# A Helical Minibinder Against ORF3, Mutation by Mutation

The target is ORF3, possibly one domain of it, and the binder is a 93-residue minibinder.

Target sequence: MGTEICDRITAEDWVEMAAESVGVSLEFAYAHLSHDDMRDLETGYLSFDVLESYLAMQAKQARTGGQAS

Starting binder sequence: HLNVSYSELQQTQQNIIYLVRFARNHPRKFKRIYRRNRRAIITSLLVLKENYAQLSPESRSALKAMLRIAREIEAADGEEDEELEEIFRAVFA

In silico complex, binder last:
């Protein structure tokens, strides 16, 4: 049996909160996050303010006619 | 054991500050997040309480705000978490 993991908010829940705050879908958010980004959220290397700012920037670029992302 | 590294303490402070902001802006969704992560959030609050002297003023305010938010959610669910109440009493005593 593995060790209990109950003391950490999951990267998925952090992404859900960030997506809600920015106003984008989860599908949009996951399309712009790599496996390394998810690991960095779980380990605390990527801060949640940076996550929000990044997703907000991607959403703005998608609206202003850049490459669809 | 509640001794954490300096970087872990800083991360915990930032996490709670973010969660308070999210809870204020999205209270219904935060209730779902809290229920899924009750142990993690209460453990984070305990870490902050145990290291209270080292917290910034912003982090102390966030600790107090999250304690009130969490207690309200627990009460609305008909629950009472003993550890949460102990932290509440220690911080607000």
């Amino acid at each position: 049996m593995g060790t209990e993991i109950c003391d950490r908010i999951t990267a998925e829940d952090w992404v859900e909160m960030a997506a809600e705050s920015v106003g984008v879908s989860l599908e949009f958010a996951y399309a712009h996050l790599s496996h390394d980004d998810m690991r960095d959220l779980e380990t605390g290397y990527l801060s949640f303010d940076v996550l929000e700012s990044y997703l907000a920037m991607q959403a703005k670029q998608a609206r202003t006619g850049g490459q669809a992302s | 054991h509640l001794n954490v590294s300096y970087s872990e303490l800083q991360q915990t402070q930032q996490n709670i500050i973010y969660l308070v902001r999210f809870a204020r802006n999205h209270p219904r969704k935060f209730k779902r997040i809290y229920r899924r992560n009750r142990r993690a959030i209460i453990t984070s609050l305990l870490v902050l309480k145990e290291n209270y002297a080292q917290l910034s003023p912003e982090s102390r305010s966030a600790l107090k705000a999250m304690l009130r938010i969490a207690r309200e959610i627990e009460a609305a669910d008909g629950e009472e978490d003993e550890e949460l109440e102990e932290i509440f009493r220690a911080v607000f005593a």

Structures and binding effects alike are computed estimates from models, and no experiment has yet tested them.

The site on the target combines helical residues (Asp13, Trp14, Glu16, Met17, Glu20, Ser21, Thr43, Phe48, Asp49, Glu52) with loop residues (Asp7, Arg8, Ile9, Thr10, Gly44, Leu46, Ser47). It offers greasy surface at Ile9, Trp14, Met17 and Phe48, with many acidic groups around it. The starting binder meets it with its first two helices and the loop between them. Leu19, Phe22, Ile33 and Ile41 supply greasy contact, while Arg21, Lys29 and Arg36 pair with acids. Each round changes the best design so far, and its mutations are kept only if the result is predicted to bind better.

## 1. Asn15→Phe and Asn37→Leu

Problem: On the binder's first helix, Asn15 rests against the target's Trp14 and Phe48. On its second, Asn37 touches the target's Ile9 and hydrogen-bonds to Asp13. Quick sanity check on Asn15→Phe with Asn37→Leu: gain, loss, or wash?

Solution: Loss, and a large one by prediction, so the starting design stands. The model no longer gives a trustworthy placement, so no new contacts can be read. One likely factor is that leucine cannot hydrogen-bond to Asp13 through its side chain, though the two mutations are not separated.

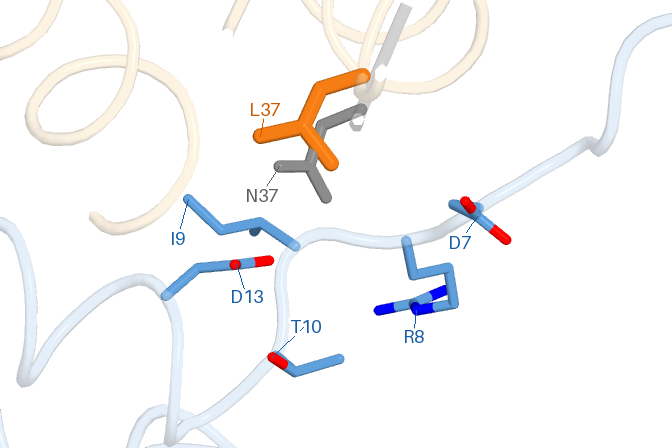
Asn37→Leu in the binder, with the old side chain gray, the new one orange and the target's Asp7, Arg8, Ile9, Thr10 and Asp13 in blue. Each close-up shows one of several predicted models, with close polar atoms joined by dashes; only those that persist from model to model count as bonds in the text.

## 2. Phe22→Tyr and Lys29→Thr

Problem: The binder's Phe22, on helix 1, lies against the target's Met17 and Glu20. Lys29, on helix 2, forms salt bridges with the target's Glu16 and Glu20. If both mutations were made, would you call the result a predicted stronger or weaker binder?

Solution: Weaker, by prediction, and the starting design is kept. Tyr22 keeps both contacts and adds a hydrogen bond to Glu20. Thr29 also hydrogen-bonds to Glu20 but leaves Glu16, which the binder's Ile33 now touches. Losing the lysine's charge beside two acids may cost something, but this pair alone cannot say which mutation does the harm.

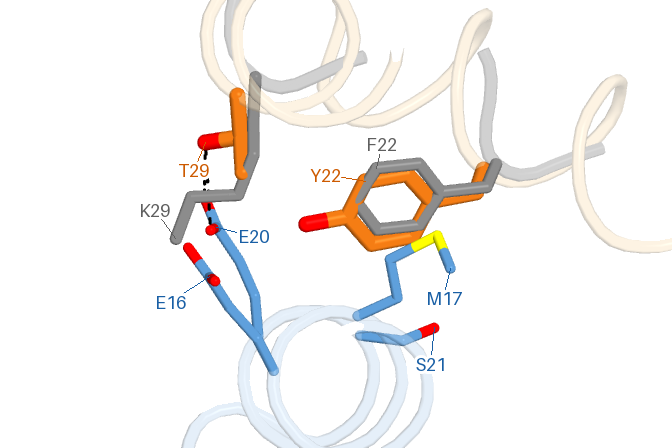
Phe22→Tyr and Lys29→Thr in the binder, near the target's Glu16, Met17, Glu20 and Ser21.

## 3. Arg21→Tyr and Ile41→Phe

Problem: Arg21, on the binder's first helix, makes salt bridges with the target's Asp49 and Glu52. Ile41, on the second, sits against the target's Ile9. Explain how Arg21→Tyr with Ile41→Phe is expected to change binding to the target.

Solution: It is predicted to erode binding severely, and neither mutation is carried forward. The modelled complex becomes too uncertain to assign contacts. Tyrosine lacks the positive charge that answered two acids, a plausible part of the loss, while the larger Phe41 may also contribute.

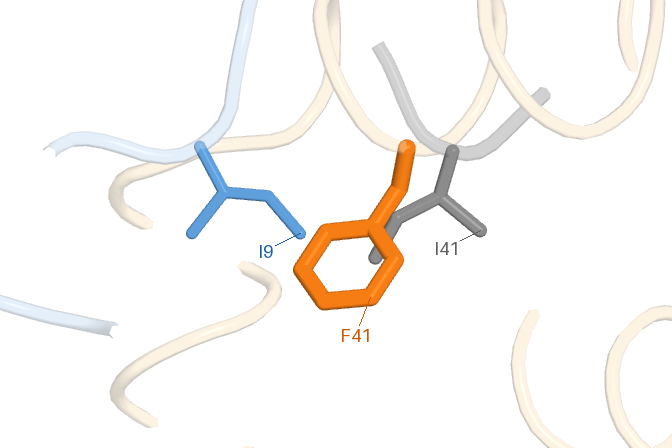
Ile41→Phe in the binder, beside the target's Ile9.

## 4. Asn15→Phe and Tyr18→Val

Problem: Asn15 again touches the target's Trp14 and Phe48. About one turn further along the same binder helix, Tyr18 packs against the target's Trp14, Met17, Phe48 and Glu52, with a hydrogen bond to Glu52. I would be grateful to learn whether the Asn15→Phe, Tyr18→Val variant is expected to keep, gain or lose binding to the target.

Solution: Likely to lose binding, and by a wide predicted margin, so the starting design remains. The binder's position on the target can't be modelled with confidence. Valine cannot replace tyrosine's hydrogen bond, which may matter. Phe15, however, has now appeared in two variants with large predicted losses, so the blame stays shared.

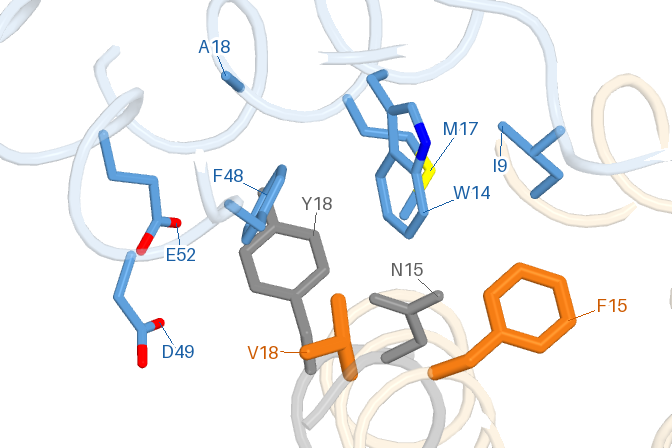
Tyr18→Val and Asn15→Phe in the binder, near the target's Ile9, Trp14, Met17, Ala18, Phe48, Asp49 and Glu52.

## 5. Arg21→Glu and Arg36→Gln

Problem: The binder's Arg21 bridges the target's Asp49 and Glu52, and its Arg36, on helix 2, bridges Asp13 and Glu16. With respect to the target, would you kindly let me know whether the Arg21→Glu, Arg36→Gln variant is predicted to be an improvement on the best design so far?

Solution: No, a step backward in the prediction, and both arginines stay. Glu21 has no lasting contact with the target, and Gln36 only grazes Asp13. The binder's Tyr18 and His26 pick up new hydrogen bonds, while Asn15 loses Phe48. The likely reason is charge: glutamate should be repelled by the target's acids, and glutamine cannot form a salt bridge.

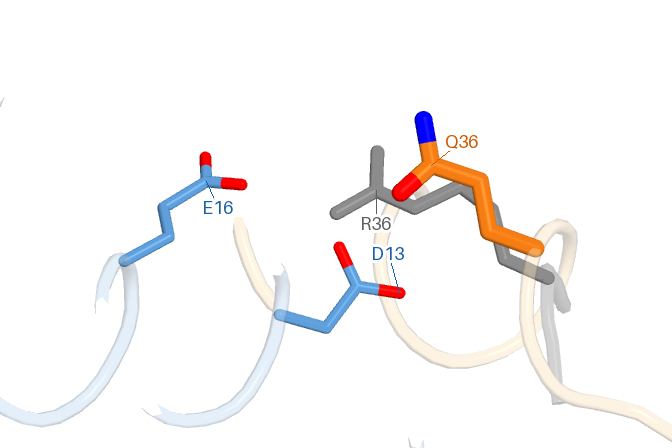
Arg36→Gln in the binder, near the target's Asp13 and Glu16.

## 6. Leu19→Ile and Arg36→Leu

Problem: Leu19, on the binder's first helix, nestles against the target's Ile9, Trp14 and Met17. Arg36 holds its salt bridges to Asp13 and Glu16. Would one anticipate the Leu19→Ile, Arg36→Leu variant to bind the target less well than the best design so far?

Solution: Yes, the prediction is for much weaker binding, and the starting design carries on. No dependable arrangement of the two proteins emerges. Leucine at 36 removes a positive charge facing two acids, which probably hurts; how much the subtler change at 19 adds is unknown.

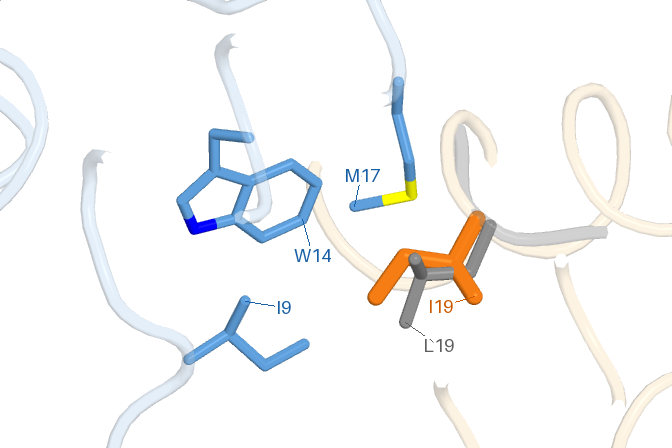
Leu19→Ile in the binder, laid onto the earlier design's pose, with the target's Ile9, Trp14 and Met17.

## 7. Lys29→Thr and Pro57→Ala

Problem: Lys29 returns, with its salt bridges to the target's Glu16 and Glu20. Pro57 lies on the binder's third helix and has no steady contact with the target. Quick sanity check on Lys29→Thr with Pro57→Ala: gain, loss, or wash?

Solution: Gain, by prediction, and both mutations are carried forward. Thr29 hydrogen-bonds to Glu20 and touches it, while Ala57 still makes no steady contact. Alanine generally suits a helix better than proline, so firmer folding may help. Since Thr29 also appeared in round 2, Phe22→Tyr becomes the likelier culprit there, unless Ala57 is what compensates here.

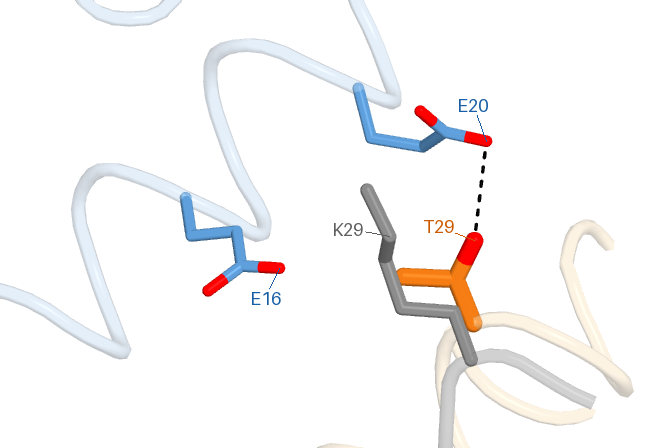
Lys29→Thr in the binder, near the target's Glu16 and Glu20.

## 8. Arg32→Tyr and Arg36→His

Problem: Two arginines on the binder's second helix are replaced. Arg32 forms a salt bridge with the target's Glu16, and Arg36 with both Asp13 and Glu16. If both mutations were made, would you call the result a predicted stronger or weaker binder?

Solution: Weaker, and far so by prediction; the best design so far keeps its arginines. The interface can't be placed reliably. Tyrosine is uncharged and histidine is at most partly charged at neutral pH, so this acidic patch probably loses much of its electrostatic partner.

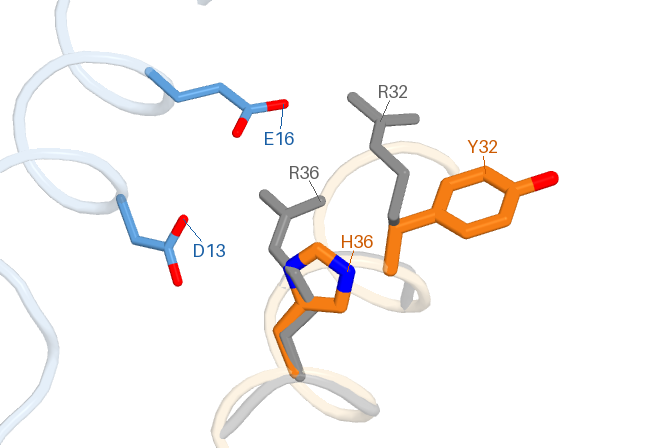
Arg36→His and Arg32→Tyr in the binder, near the target's Asp13 and Glu16.

## 9. Leu19→Ala and Arg21→Tyr

Problem: The binder's Leu19 covers the target's Ile9, Trp14 and Met17. Arg21, in the current model, has its salt bridge with Asp49. Explain how Leu19→Ala with Arg21→Tyr is expected to change binding to the target.

Solution: It is predicted to erode binding heavily, and both mutations are dropped. Again the model offers no pose worth reading. Alanine has far less greasy surface than leucine, and tyrosine has no charge for Asp49; either deficit could matter.

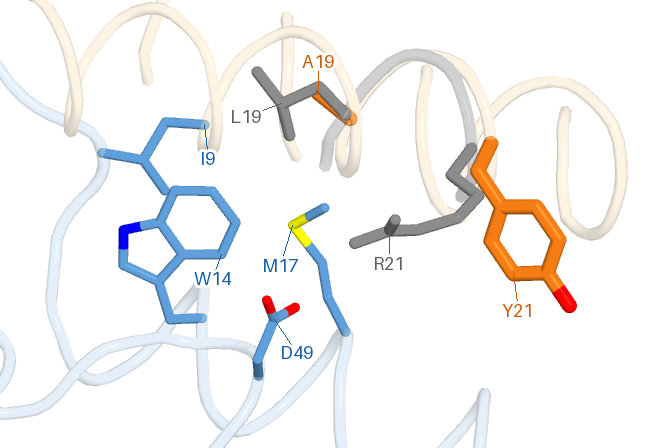
Leu19→Ala and Arg21→Tyr in the binder, near the target's Ile9, Trp14, Met17 and Asp49.

## 10. Ile33→Met and Arg39→Lys

Problem: Ile33, on the binder's second helix, packs against the target's Asp13 and Met17. Arg39, further along, makes only slight contact with Asp7. I would be grateful to learn whether the Ile33→Met, Arg39→Lys variant is expected to keep, gain or lose binding to the target.

Solution: Likely to lose binding, so Ile33 and Arg39 remain. Met33 holds the old contacts and adds Glu16, and Lys39 touches Asp7 as lightly as before. Elsewhere, the binder's Asn15 lets go of Phe48. These contacts do not clearly explain the predicted loss.

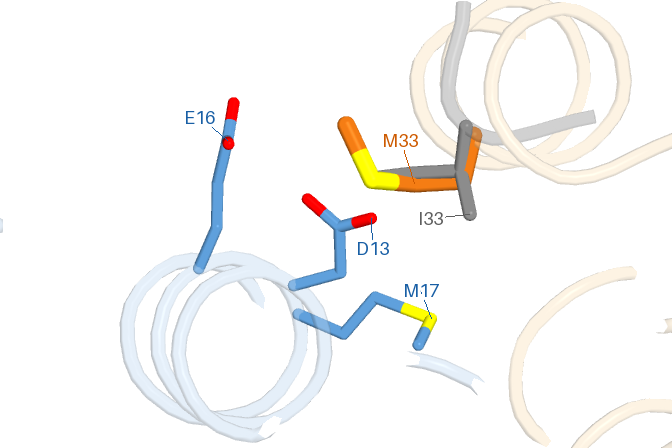
Ile33→Met in the binder, near the target's Asp13, Glu16 and Met17.

## 11. Glu8→Pro and Arg32→Tyr

Problem: Glu8, on the binder's first helix, has no steady contact with the target, whereas Arg32 forms its salt bridge with Glu16. With respect to the target, would you kindly let me know whether the Glu8→Pro, Arg32→Tyr variant is predicted to be an improvement on the best design so far?

Solution: No, a step backward by prediction, and neither mutation is adopted. Pro8 remains out of contact, and Tyr32 finds no stable partner. The lost charge pairing with Glu16 is a likely cause, although proline can also disturb a helix.

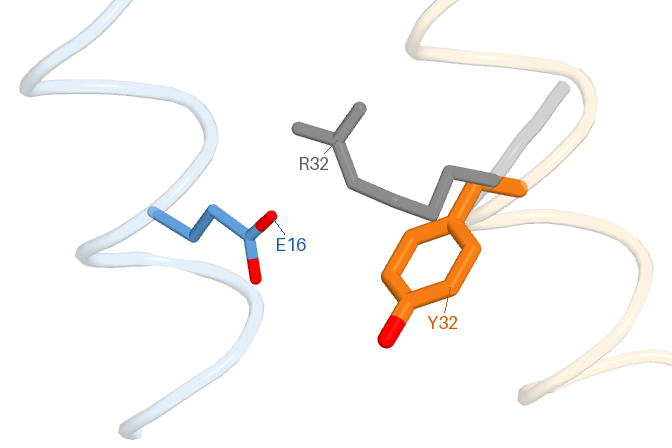
Arg32→Tyr in the binder, near the target's Glu16.

## 12. Tyr18→Lys and Arg36→Lys

Problem: The binder's Tyr18 now packs on the target's Trp14 and Phe48 and hydrogen-bonds to Glu52. Arg36 still bridges Asp13 and Glu16. Would one anticipate the Tyr18→Lys, Arg36→Lys variant to bind the target less well than the best design so far?

Solution: Yes, binding is predicted to be weaker, and the best design so far is unchanged. Lys18 gains a salt bridge with Asp49 and keeps Phe48, but gives up Trp14 and Glu52. Lys36 retains only the bridge to Asp13, and the binder's Asn15 loses Phe48. Fewer partners for the charge at 36 may be part of the cost.

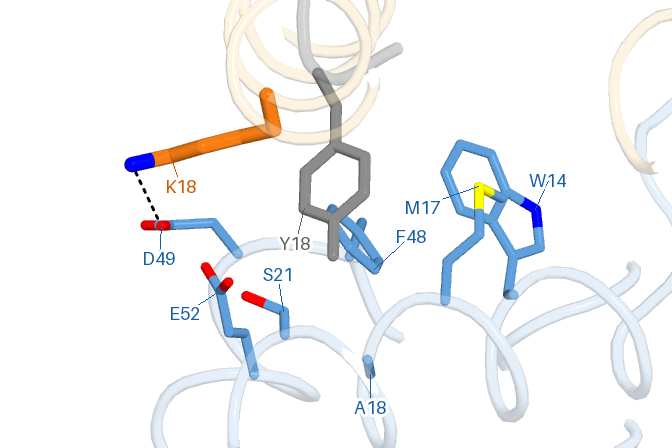
Tyr18→Lys in the binder, near the target's Trp14, Met17, Ala18, Ser21, Phe48, Asp49 and Glu52.

## 13. Gln11→Ile and Tyr18→Ala

Problem: Gln11, near the start of the binder's first helix, just reaches the target's Gly44. Tyr18 has its contacts with Trp14 and Phe48 and its hydrogen bond to Glu52. Quick sanity check on Gln11→Ile with Tyr18→Ala: gain, loss, or wash?

Solution: Gain, and a large one by prediction; both mutations join the best design so far. Ile11 packs on Gly44, and Ala18 keeps only Phe48. The binder's Arg21 adds a salt bridge with Glu52, while Asn15 loses Phe48. Removing the bulky tyrosine may leave Glu52 free to pair with Arg21, but the two mutations' shares remain unknown.

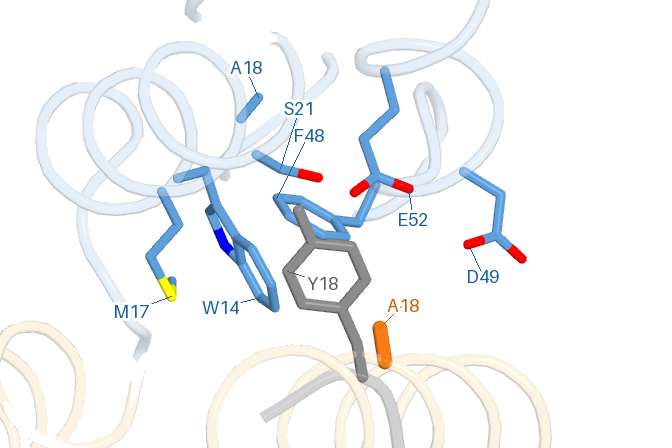
Tyr18→Ala in the binder, near the target's Trp14, Met17, Ala18, Ser21, Phe48, Asp49 and Glu52.

## 14. Leu19→Phe and His26→Gln

Problem: Leu19 of the binder packs on the target's Ile9, Trp14 and Met17. His26, in the loop between the first two helices, touches Glu20 and hydrogen-bonds to it. If both mutations were made, would you call the result a predicted stronger or weaker binder?

Solution: Weaker, by a large predicted margin, and both original residues are retained. Phe19 still meets all three of Leu19's partners, but Gln26 has only a marginal touch on Glu20. The missing hydrogen bond may contribute, as may phenylalanine's greater bulk; the contacts alone don't account for so large a drop.

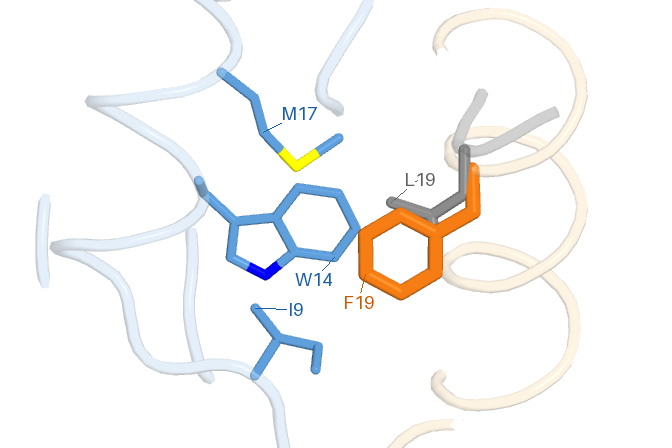
Leu19→Phe in the binder, near the target's Ile9, Trp14 and Met17.

## 15. Gln14→Arg and Asn15→Asp

Problem: Gln14, on the binder's first helix, has a faint contact with the target's Ser47. Its neighbor Asn15 now packs only on Trp14. Explain how Gln14→Arg with Asn15→Asp is expected to change binding to the target.

Solution: It is predicted to boost binding, and both mutations are carried forward. Arg14 packs on Ser47 and hydrogen-bonds to the backbone of Gly44, Asp15 keeps Trp14, and the binder's Phe22 adds Phe48. The longer, polar arginine probably helps by reaching more of the loop, though Asp15's share is not isolated.

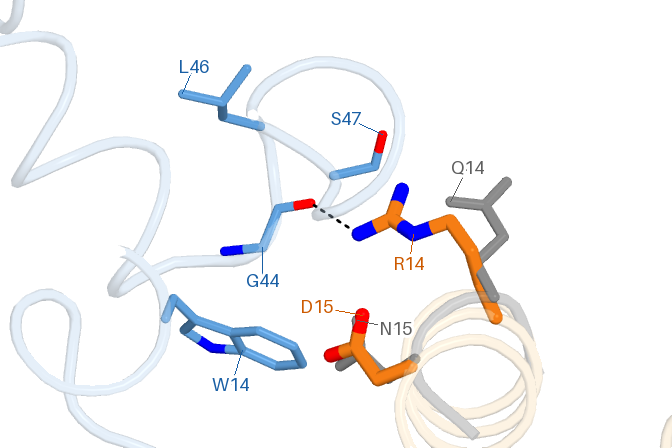
Gln14→Arg and Asn15→Asp in the binder, near the target's Trp14, Gly44, Leu46 and Ser47.

## 16. Asn3→Ile and Leu46→Ala

Problem: Asn3, in the binder's leading loop, and Leu46, on its second helix, both lack steady contact with the target. I would be grateful to learn whether the Asn3→Ile, Leu46→Ala variant is expected to keep, gain or lose binding to the target.

Solution: Likely to keep it, at about the same level, so the mutations are not carried forward. Ile3 and Ala46 still make no steady contact. The binder's Glu8 gains a salt bridge with the target's Arg8, yet no overall benefit is predicted. Changes away from the interface plausibly matter little here.

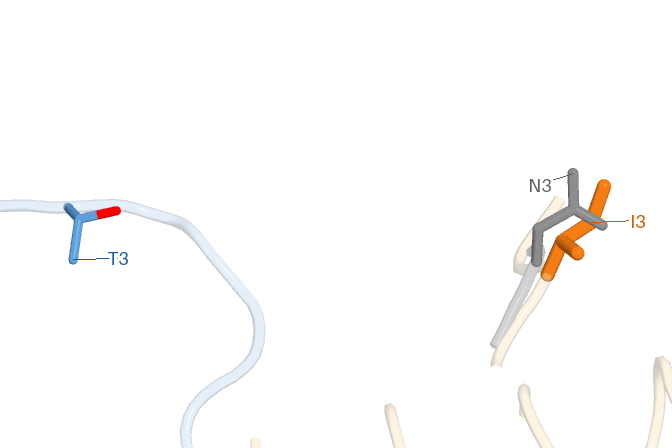
Asn3→Ile in the binder, near the target's Thr3.

## The design after the last round

The best design overall is the one from round 15. It carries Gln11→Ile, Gln14→Arg, Asn15→Asp, Tyr18→Ala, Lys29→Thr and Pro57→Ala, and is predicted to bind far better than the starting design.

Final binder sequence: HLNVSYSELQITQRDIIALVRFARNHPRTFKRIYRRNRRAIITSLLVLKENYAQLSAESRSALKAMLRIAREIEAADGEEDEELEEIFRAVFA

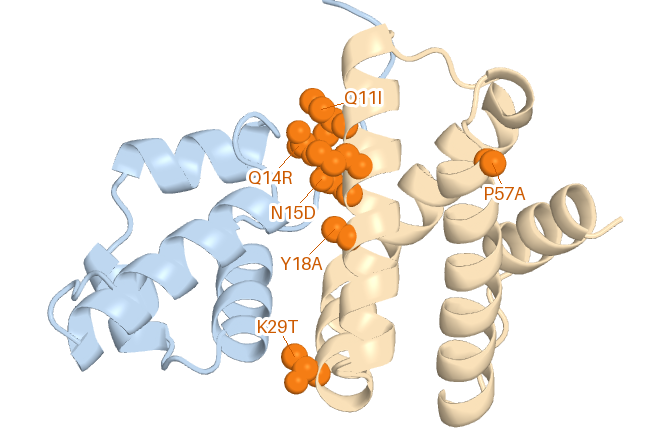
The whole final complex, with the target pale blue, the binder pale orange, and the side chains that differ from the start shown as orange spheres.

## What this target wants from a binder

The predictions favor a greasy core ringed by positive charge. Leucine at binder position 19 covers the target's Ile9, Trp14 and Met17; isoleucine, alanine and phenylalanine all came with large predicted losses, though always beside a second mutation. Phenylalanine at 22 and isoleucine at 33 look worth keeping, with less certainty.

Arginines at 21, 32 and 36 face the target's acids: Asp49 and Glu52, Glu16, and Asp13 with Glu16. Every replacement tried at these positions was in a variant predicted to be weaker, including lysine at 36. Avoid trading these charges for neutral or acidic side chains. Position 29 is more forgiving, since threonine there is part of the best design.

Near the target's Gly44 and Ser47, the predictions favor isoleucine at 11 and arginine at 14. A small alanine at 18 is favored alongside Ile11, whereas valine and lysine appeared in variants predicted to be weaker, with other partners. At 15, aspartate is accepted, while phenylalanine is best avoided. Asn37, which touches Ile9 and hydrogen-bonds to Asp13, and His26, which hydrogen-bonds to Glu20, are also sensible to preserve, though neither was tested alone.